# Side-chain recognition between a nanobody and an archaeal nucleotidyltransferase domain protein

The target was a nucleotidyltransferase domain protein from Archaea, and the binder a 122-residue nanobody. All structures and binding outcomes were computed rather than measured.

Target sequence: MILMLPKIKNSLKTEKNVLFAYVYGSFARGEADYSDIDIAVFLSKVPKNSADYEARLKQKLERQTGKPVEVRIMNSMPLLLKSRVLKEGKTIFSRNKRARIGFETALIGQYLDFSHLMQEFDQRRLERYGIR

Starting nanobody: QVQLQESGGGSVQAGGSLKLSCAASGRTSSIASMGWFRQAPGQDREFVATIVLESFTVYADSVKGRFTISRDNAKNTGYLQMNSLKPEDTAVYYCAASKDPIFRDVDEVDYWGQGTQVTVSS

A model of the two together, with the target as the first chain:
Amino acid sequence: MILMLPKIKNSLKTEKNVLFAYVYGSFARGEADYSDIDIAVFLSKVPKNSADYEARLKQKLERQTGKPVEVRIMNSMPLLLKSRVLKEGKTIFSRNKRARIGFETALIGQYLDFSHLMQEFDQRRLERYGIR
Amino acid sequence: QVQLQESGGGSVQAGGSLKLSCAASGRTSSIASMGWFRQAPGQDREFVATIVLESFTVYADSVKGRFTISRDNAKNTGYLQMNSLKPEDTAVYYCAASKDPIFRDVDEVDYWGQGTQVTVSS
């Protein structure tokens, strides 16, 4: 972890489109047997070919770290994955603090609204079974 | 502008429980999040838990399932319930608060308490 974070930061600094980024998953949790390094990037503008952008950045980071890296564009992640990144991840790069705080504030609100709805849904399922 | 005062530290046998409190005073309306860090002798201060809006919680993996963070915004007080304590939980525990909605690193903390000692005997 100590050797990897500075290399990742330096590589991401050269990516003008990246406003902020997180490391997450088993590597971010400090697990000794992590399989790859998971990176989420938040972009100023999402490219039309997101898969090509992710693949190019993955290749760049793998050269710098010598480890398998997975890159995901965070702008379009599903809500539950975004929330996992925020709960488990660590900010490794932030070019624009105001944008990051705005994103995190909105995400926390969305997550809490969703969690409340799912709690009510699960109660209705239990009540249906119990009526039987 | 914000003062944080911890309480509830002490000594306990392994497997035991303690509850820490952190009272916030001053311009508490500027606090978006509260949390806890800890520091064992000779080590860096490490993240333990953060709470936002009384319900959004984040824990260090080493304490998940054993520790519960909570917050009473009306009293401007945060709590850390520590169960199933282990000798490796021995540390000075620091209350932390931030103007930002979430923090996991010392660099993201705006206000610190003075710390309270927790000692877990084997």

Numbering runs sequentially along each chain, without antibody conventions.

The starting design lay against a largely helical surface. Its CDR2 loop met target L86, K87, I108, Y111 and L112. CDR3 reached target L86, K97, I101 and E104, while framework D61 touched target R29. Each trial altered the best design so far, called the reference, and replacements were carried forward only where stated.

## Trial 1. F56L/P101R

Binder F56, in CDR2, rested against target L86, K87, I108 and Y111, and binder P101, in CDR3, against target I101. The predicted effect of F56L/P101R was a reduction in binding. No reliable complex emerged. Losing either the aromatic surface or proline's rigidity could have been responsible.

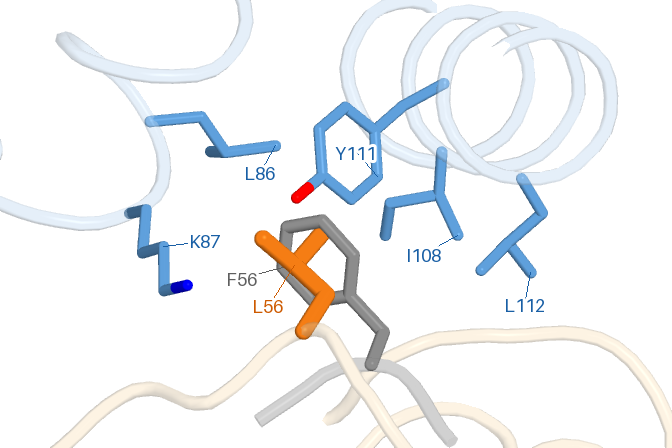
F56L near target L86, K87, I108 and Y111, with the old side chain gray, the new one orange and target residues blue. Dashes in these pictures mark polar contacts in a single prediction; the description keeps to bonds found in a majority of the models.

## Trial 2. V52Y/D100Y

Binder V52, in CDR2, touched target I108. Binder D100, in CDR3, formed a salt bridge with target K97 and touched target I101. When V52Y/D100Y was introduced, modelled binding improved greatly, and the variant became the reference.

Y52 kept the I108 contact, while Y100 lay against target K97, R100 and I101. Binder D110 took over the salt bridge, and binder P101 reached target E104. A ring plausibly suited the long hydrocarbon stems of lysine and arginine, although neither replacement was tested alone.

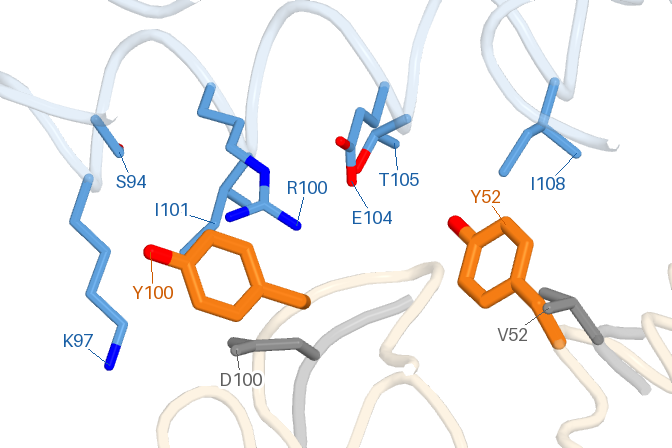
V52Y/D100Y near target K97, R100, I101 and I108.

## Trial 3. F56N/D110Y

Binder F56 now contacted target K87, I108 and Y111, and D110, in CDR3, paired with target K97. F56N/D110Y was predicted to make the nanobody bind far worse. Its placement became uncertain, perhaps because nonpolar packing and a charge pair were removed together.

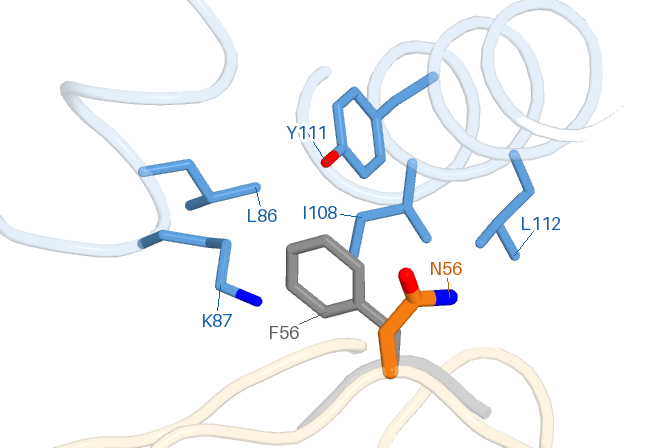
F56N, laid onto the earlier design's pose, near target K87, I108 and Y111.

## Trial 4. P101I/R104Y

Binder P101 touched target E104 and T105. Binder R104, in CDR3, hydrogen-bonded to the backbone of target L86, K87 and G89. With P101I/R104Y, the target was expected to be held far more weakly. No dependable pose was found. Tyrosine probably could not reproduce arginine's hydrogen bonding, and isoleucine may have altered the loop.

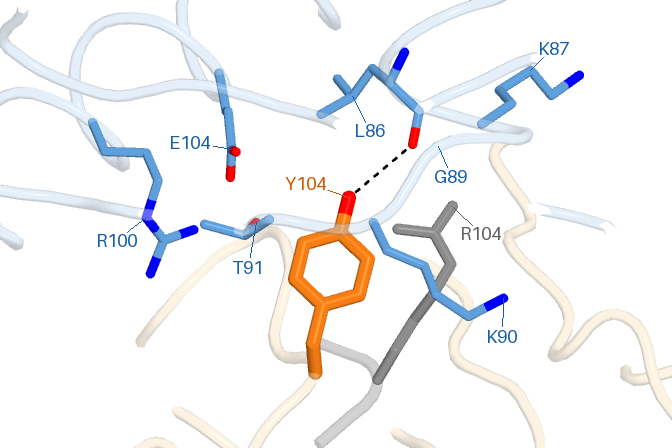
R104Y near target L86, K87 and G89.

## Trial 5. D105E

Binder D105, in CDR3, only grazed target T91. For variant D105E, computed affinity decreased. E105 found no consistent partner, and other contacts vanished: binder Y100 with target R100, binder P101 with target E104, and binder D110 with target K97. Since charge was conserved, the extra length may have disturbed the loop's shape.

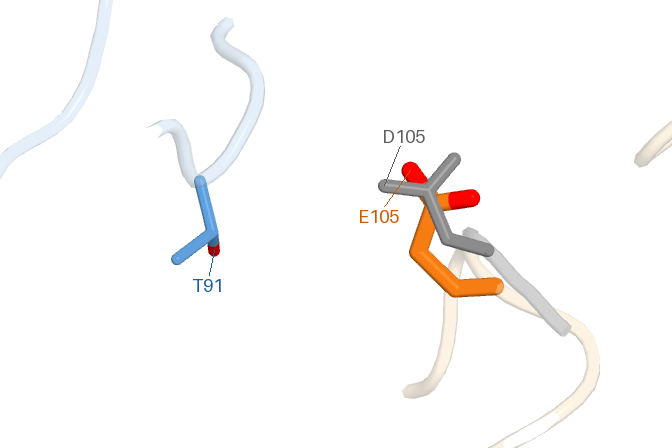
D105E near target T91.

## Trial 6. Y52R/D110T

Binder Y52 leaned on target I108, and binder D110 paired with target K97. Y52R/D110T was modelled as a likely poorer binder than the reference. R52 still touched I108, but T110 had no stable contact and binder Y100 lost target R100. The missing salt bridge was one plausible cause, and a charge beside nonpolar I108 another.

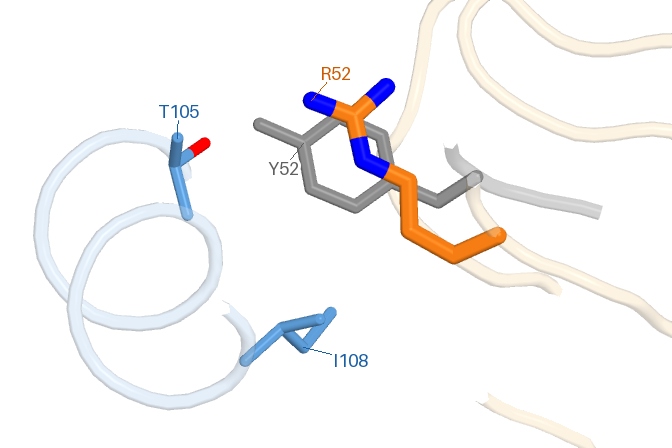
Y52R near target T105 and I108.

## Trial 7. T57I/Y100R

Binder T57, in CDR2, made a backbone hydrogen bond with target K87, and binder Y100 covered target K97, R100 and I101. The computed effect of T57I/Y100R was a large reduction in binding. The complex could not be placed reliably. A backbone bond can survive replacement, so suspicion fell more on the arginine introduced beside positive target residues.

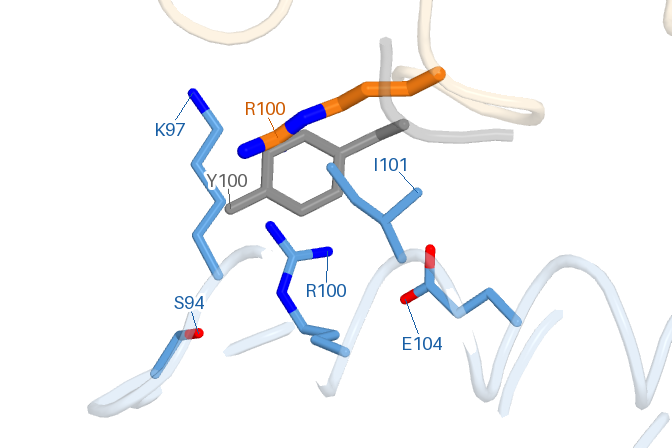
Y100R near target K97, R100 and I101.

## Trial 8. Y100M/I102L

Binder Y100 spanned target K97, R100 and I101, while I102, in CDR3, touched target L86. When Y100M/I102L was introduced, predicted binding declined. L102 kept L86 and added target I108, but M100 missed target R100, and binder D110 lost its salt bridge. Flexible methionine may have covered this patch less well than a flat ring.

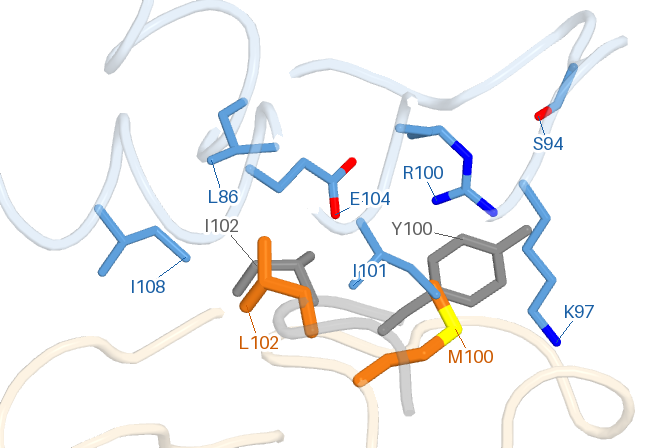
Y100M/I102L near target L86, K97, R100, I101 and I108.

## Trial 9. Y100N/D110Q

Binder Y100 and D110 both engaged target K97, through packing and charge respectively. Y100N/D110Q was predicted to make the nanobody bind worse. N100 retained only target I101, Q110 lacked a steady partner, and binder R104 lost its bonds to target K87 and G89. New salt bridges, from binder D61 to target K90 and binder D107 to target K97, apparently did not compensate.

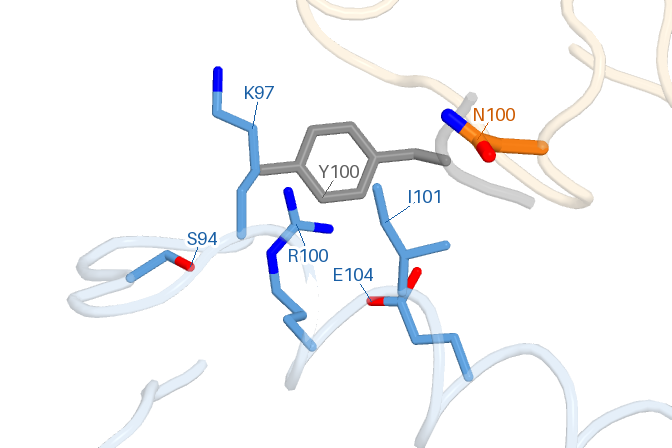
Y100N near target K97, R100 and I101.

## Trial 10. F56Y

Binder F56 sat against target K87, I108 and Y111. With F56Y, the target was expected to be held more tightly, and this variant became the reference. Y56 retained only I108, while binder P101 shifted from target T105 to I108. The ring was preserved, but these contacts did not explain the hydroxyl's benefit.

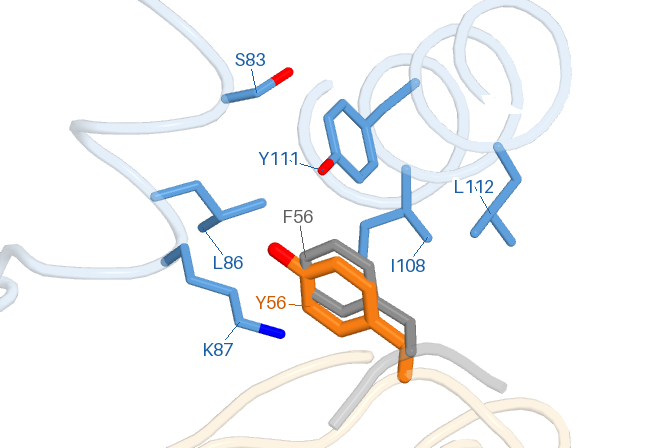
F56Y near target K87, I108 and Y111.

## Trial 11. I102V

Binder I102 rested on target L86. For variant I102V, computed affinity roughly matched the reference, which was retained. V102 kept the contact, suggesting that isoleucine's extra carbon contributed little.

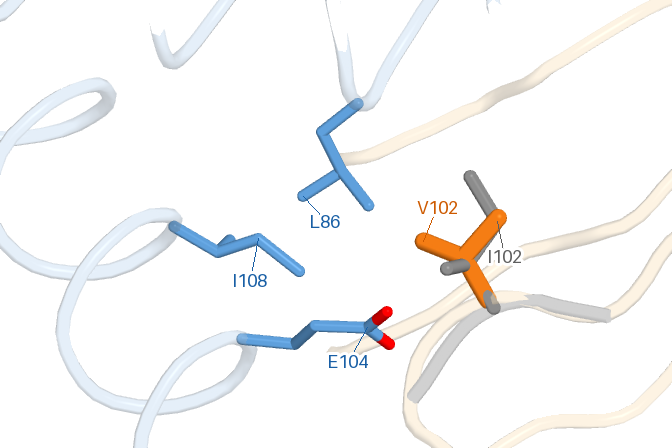
I102V near target L86, E104 and I108.

## Trial 12. K99V/P101I

Binder K99, in CDR3, brushed target K97 and I101, and binder P101 met target E104 and I108. K99V/P101I was modelled as a likely far poorer binder. No trustworthy pose resulted, as with the earlier proline replacements. Proline may have held CDR3 in shape, although it was never replaced alone.

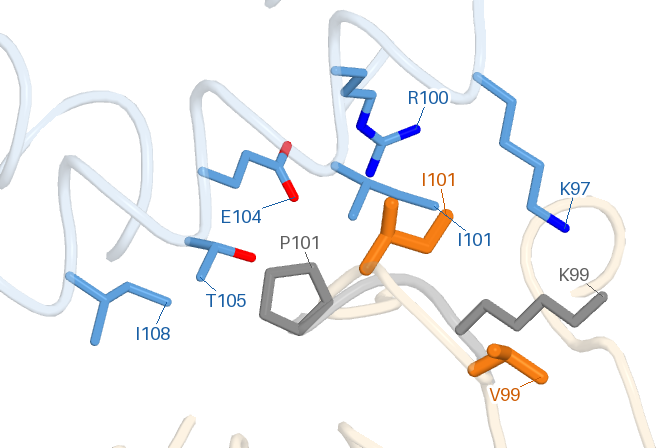
K99V/P101I, laid onto the earlier design's pose, near target K97, I101, E104 and I108.

## Trial 13. Y100R/I102M

Binder Y100 lay across target K97, R100 and I101, with binder I102 against target L86. The predicted effect of Y100R/I102M was a large reduction in binding. M102 kept L86. The new arginine formed a salt bridge with target E104 but sat close to target R100, and binder D110 lost target K97. Repulsion and lost ring packing probably outweighed the new charge pair.

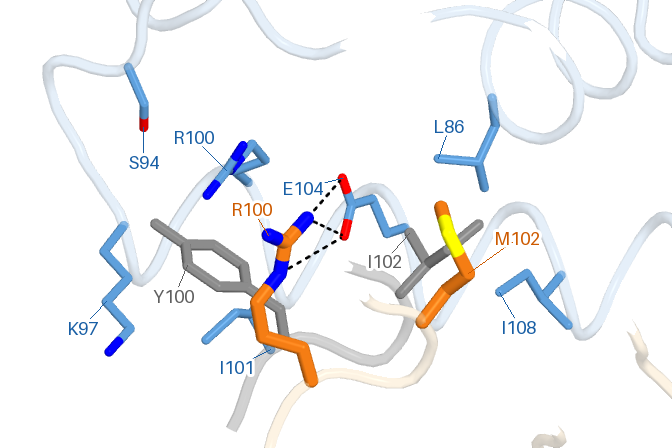
Y100R/I102M near target L86, K97, R100 and E104.

## Trial 14. K99S/R104K

Binder K99 made slight contact with target K97 and I101, and binder R104 bonded to the backbone of target L86, K87 and G89. When K99S/R104K was introduced, modelled binding improved, and the variant became the reference.

S99 hydrogen-bonded to target K97, K104 preserved the backbone bonds, and binder V58 regained a contact with target K87. Removing a positive charge near K97 may have helped, or lysine may have better fitted the carbonyls at that helix end.

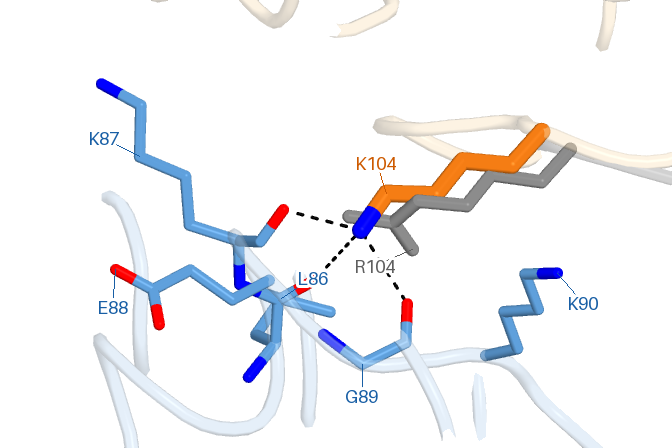
R104K near target L86, K87 and G89.

## Trial 15. Y52W

Binder Y52 contacted target I108. Y52W was predicted to make the nanobody bind worse. W52 kept I108 and added target T105, so lost contacts did not explain the decline. The larger ring may have fitted less comfortably against the helix.

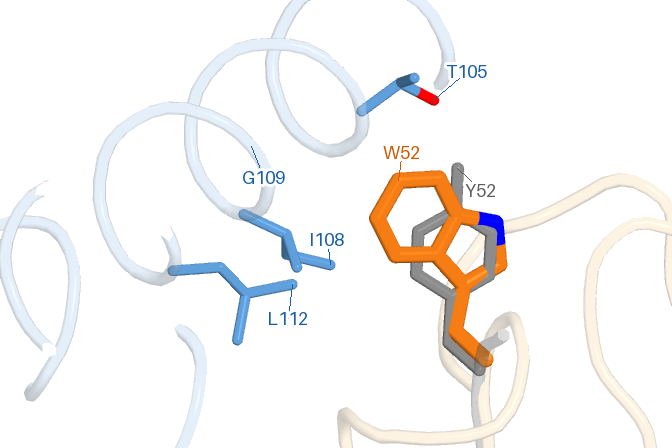
Y52W near target T105 and I108.

## Trial 16. S99V

Binder S99 hydrogen-bonded to target K97. With S99V, the target was expected to be held about equally tightly, and serine was retained. V99 touched target I101 instead, so the hydrogen bond appeared replaceable. This tolerance also pointed toward P101I as the cause of the decline in trial 12.

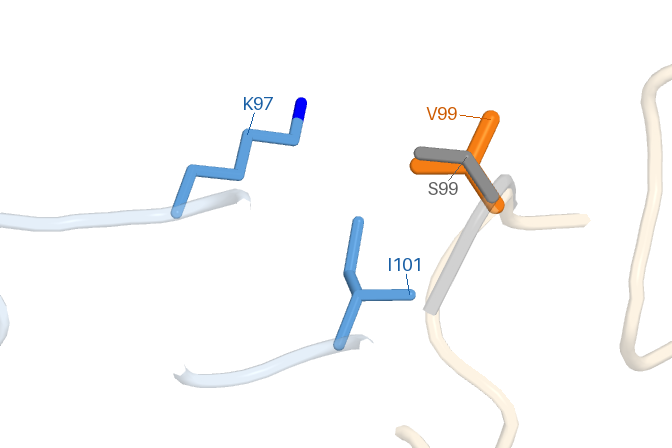
S99V near target K97 and I101.

## Trial 17. I102Y/K104Q

Binder I102 touched target L86, and binder K104 bonded to the backbone of target L86, K87 and G89. For variant I102Y/K104Q, computed affinity decreased sharply. No convincing pose remained. Tyrosine may have crowded the site, while neutral glutamine probably attracted the carbonyls less strongly.

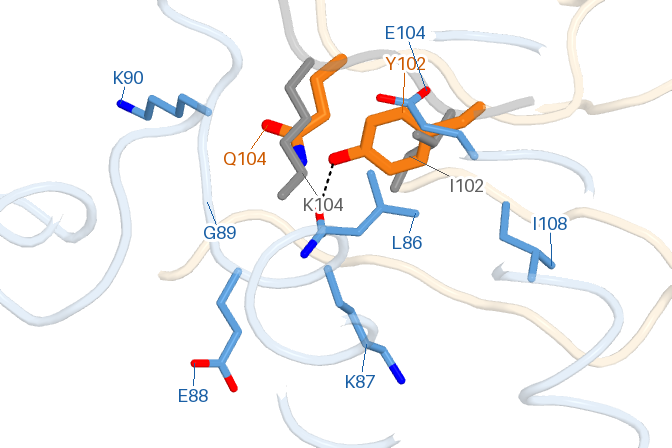
I102Y/K104Q near target L86, K87 and G89.

## The final design

The best design came from trial 14 and carried V52Y/F56Y/K99S/D100Y/R104K. It had a confidently modelled interface and was predicted to bind far better than the start.

Final sequence: QVQLQESGGGSVQAGGSLKLSCAASGRTSSIASMGWFRQAPGQDREFVATIYLESYTVYADSVKGRFTISRDNAKNTGYLQMNSLKPEDTAVYYCAASSYPIFKDVDEVDYWGQGTQVTVSS

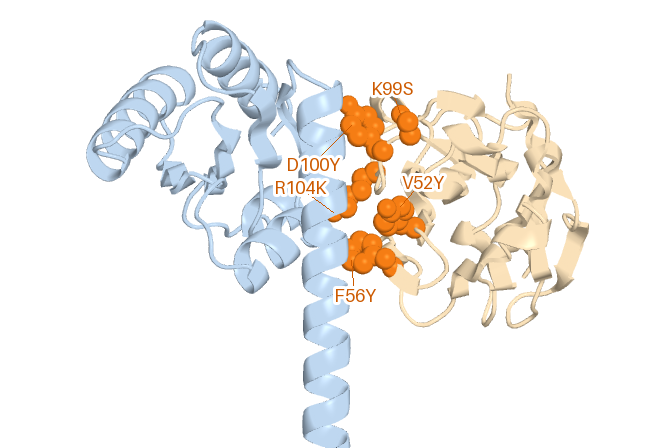
The final complex, with the target pale blue, the binder pale orange and side chains that differ from the start as orange spheres.

## What the target wants from a binder

In CDR2, the predictions favored tyrosines at binder positions 52 and 56, both against target I108, with Y56 also touching target Y111 in the final model. Binder T57 and V58 engaged target K87.

In CDR3, they favored tyrosine at 100 across target K97, R100 and I101, proline at 101, and isoleucine or valine at 102 against target L86. Position 104 suited a positive hydrogen-bond donor facing the backbone of target L86, K87 and G89, and position 99 accepted serine or valine. Acidic residues complemented the positive patch: binder D110 paired with target K97, and binder E108 paired with target R100 while hydrogen-bonding to target T91.

The clearest replacements to avoid were Y52W and D105E, each unfavorable alone. Paired replacements also argued, less decisively, against arginine at binder position 100 and against losing the ring at 56, the proline at 101 or the charges at 104 and 110.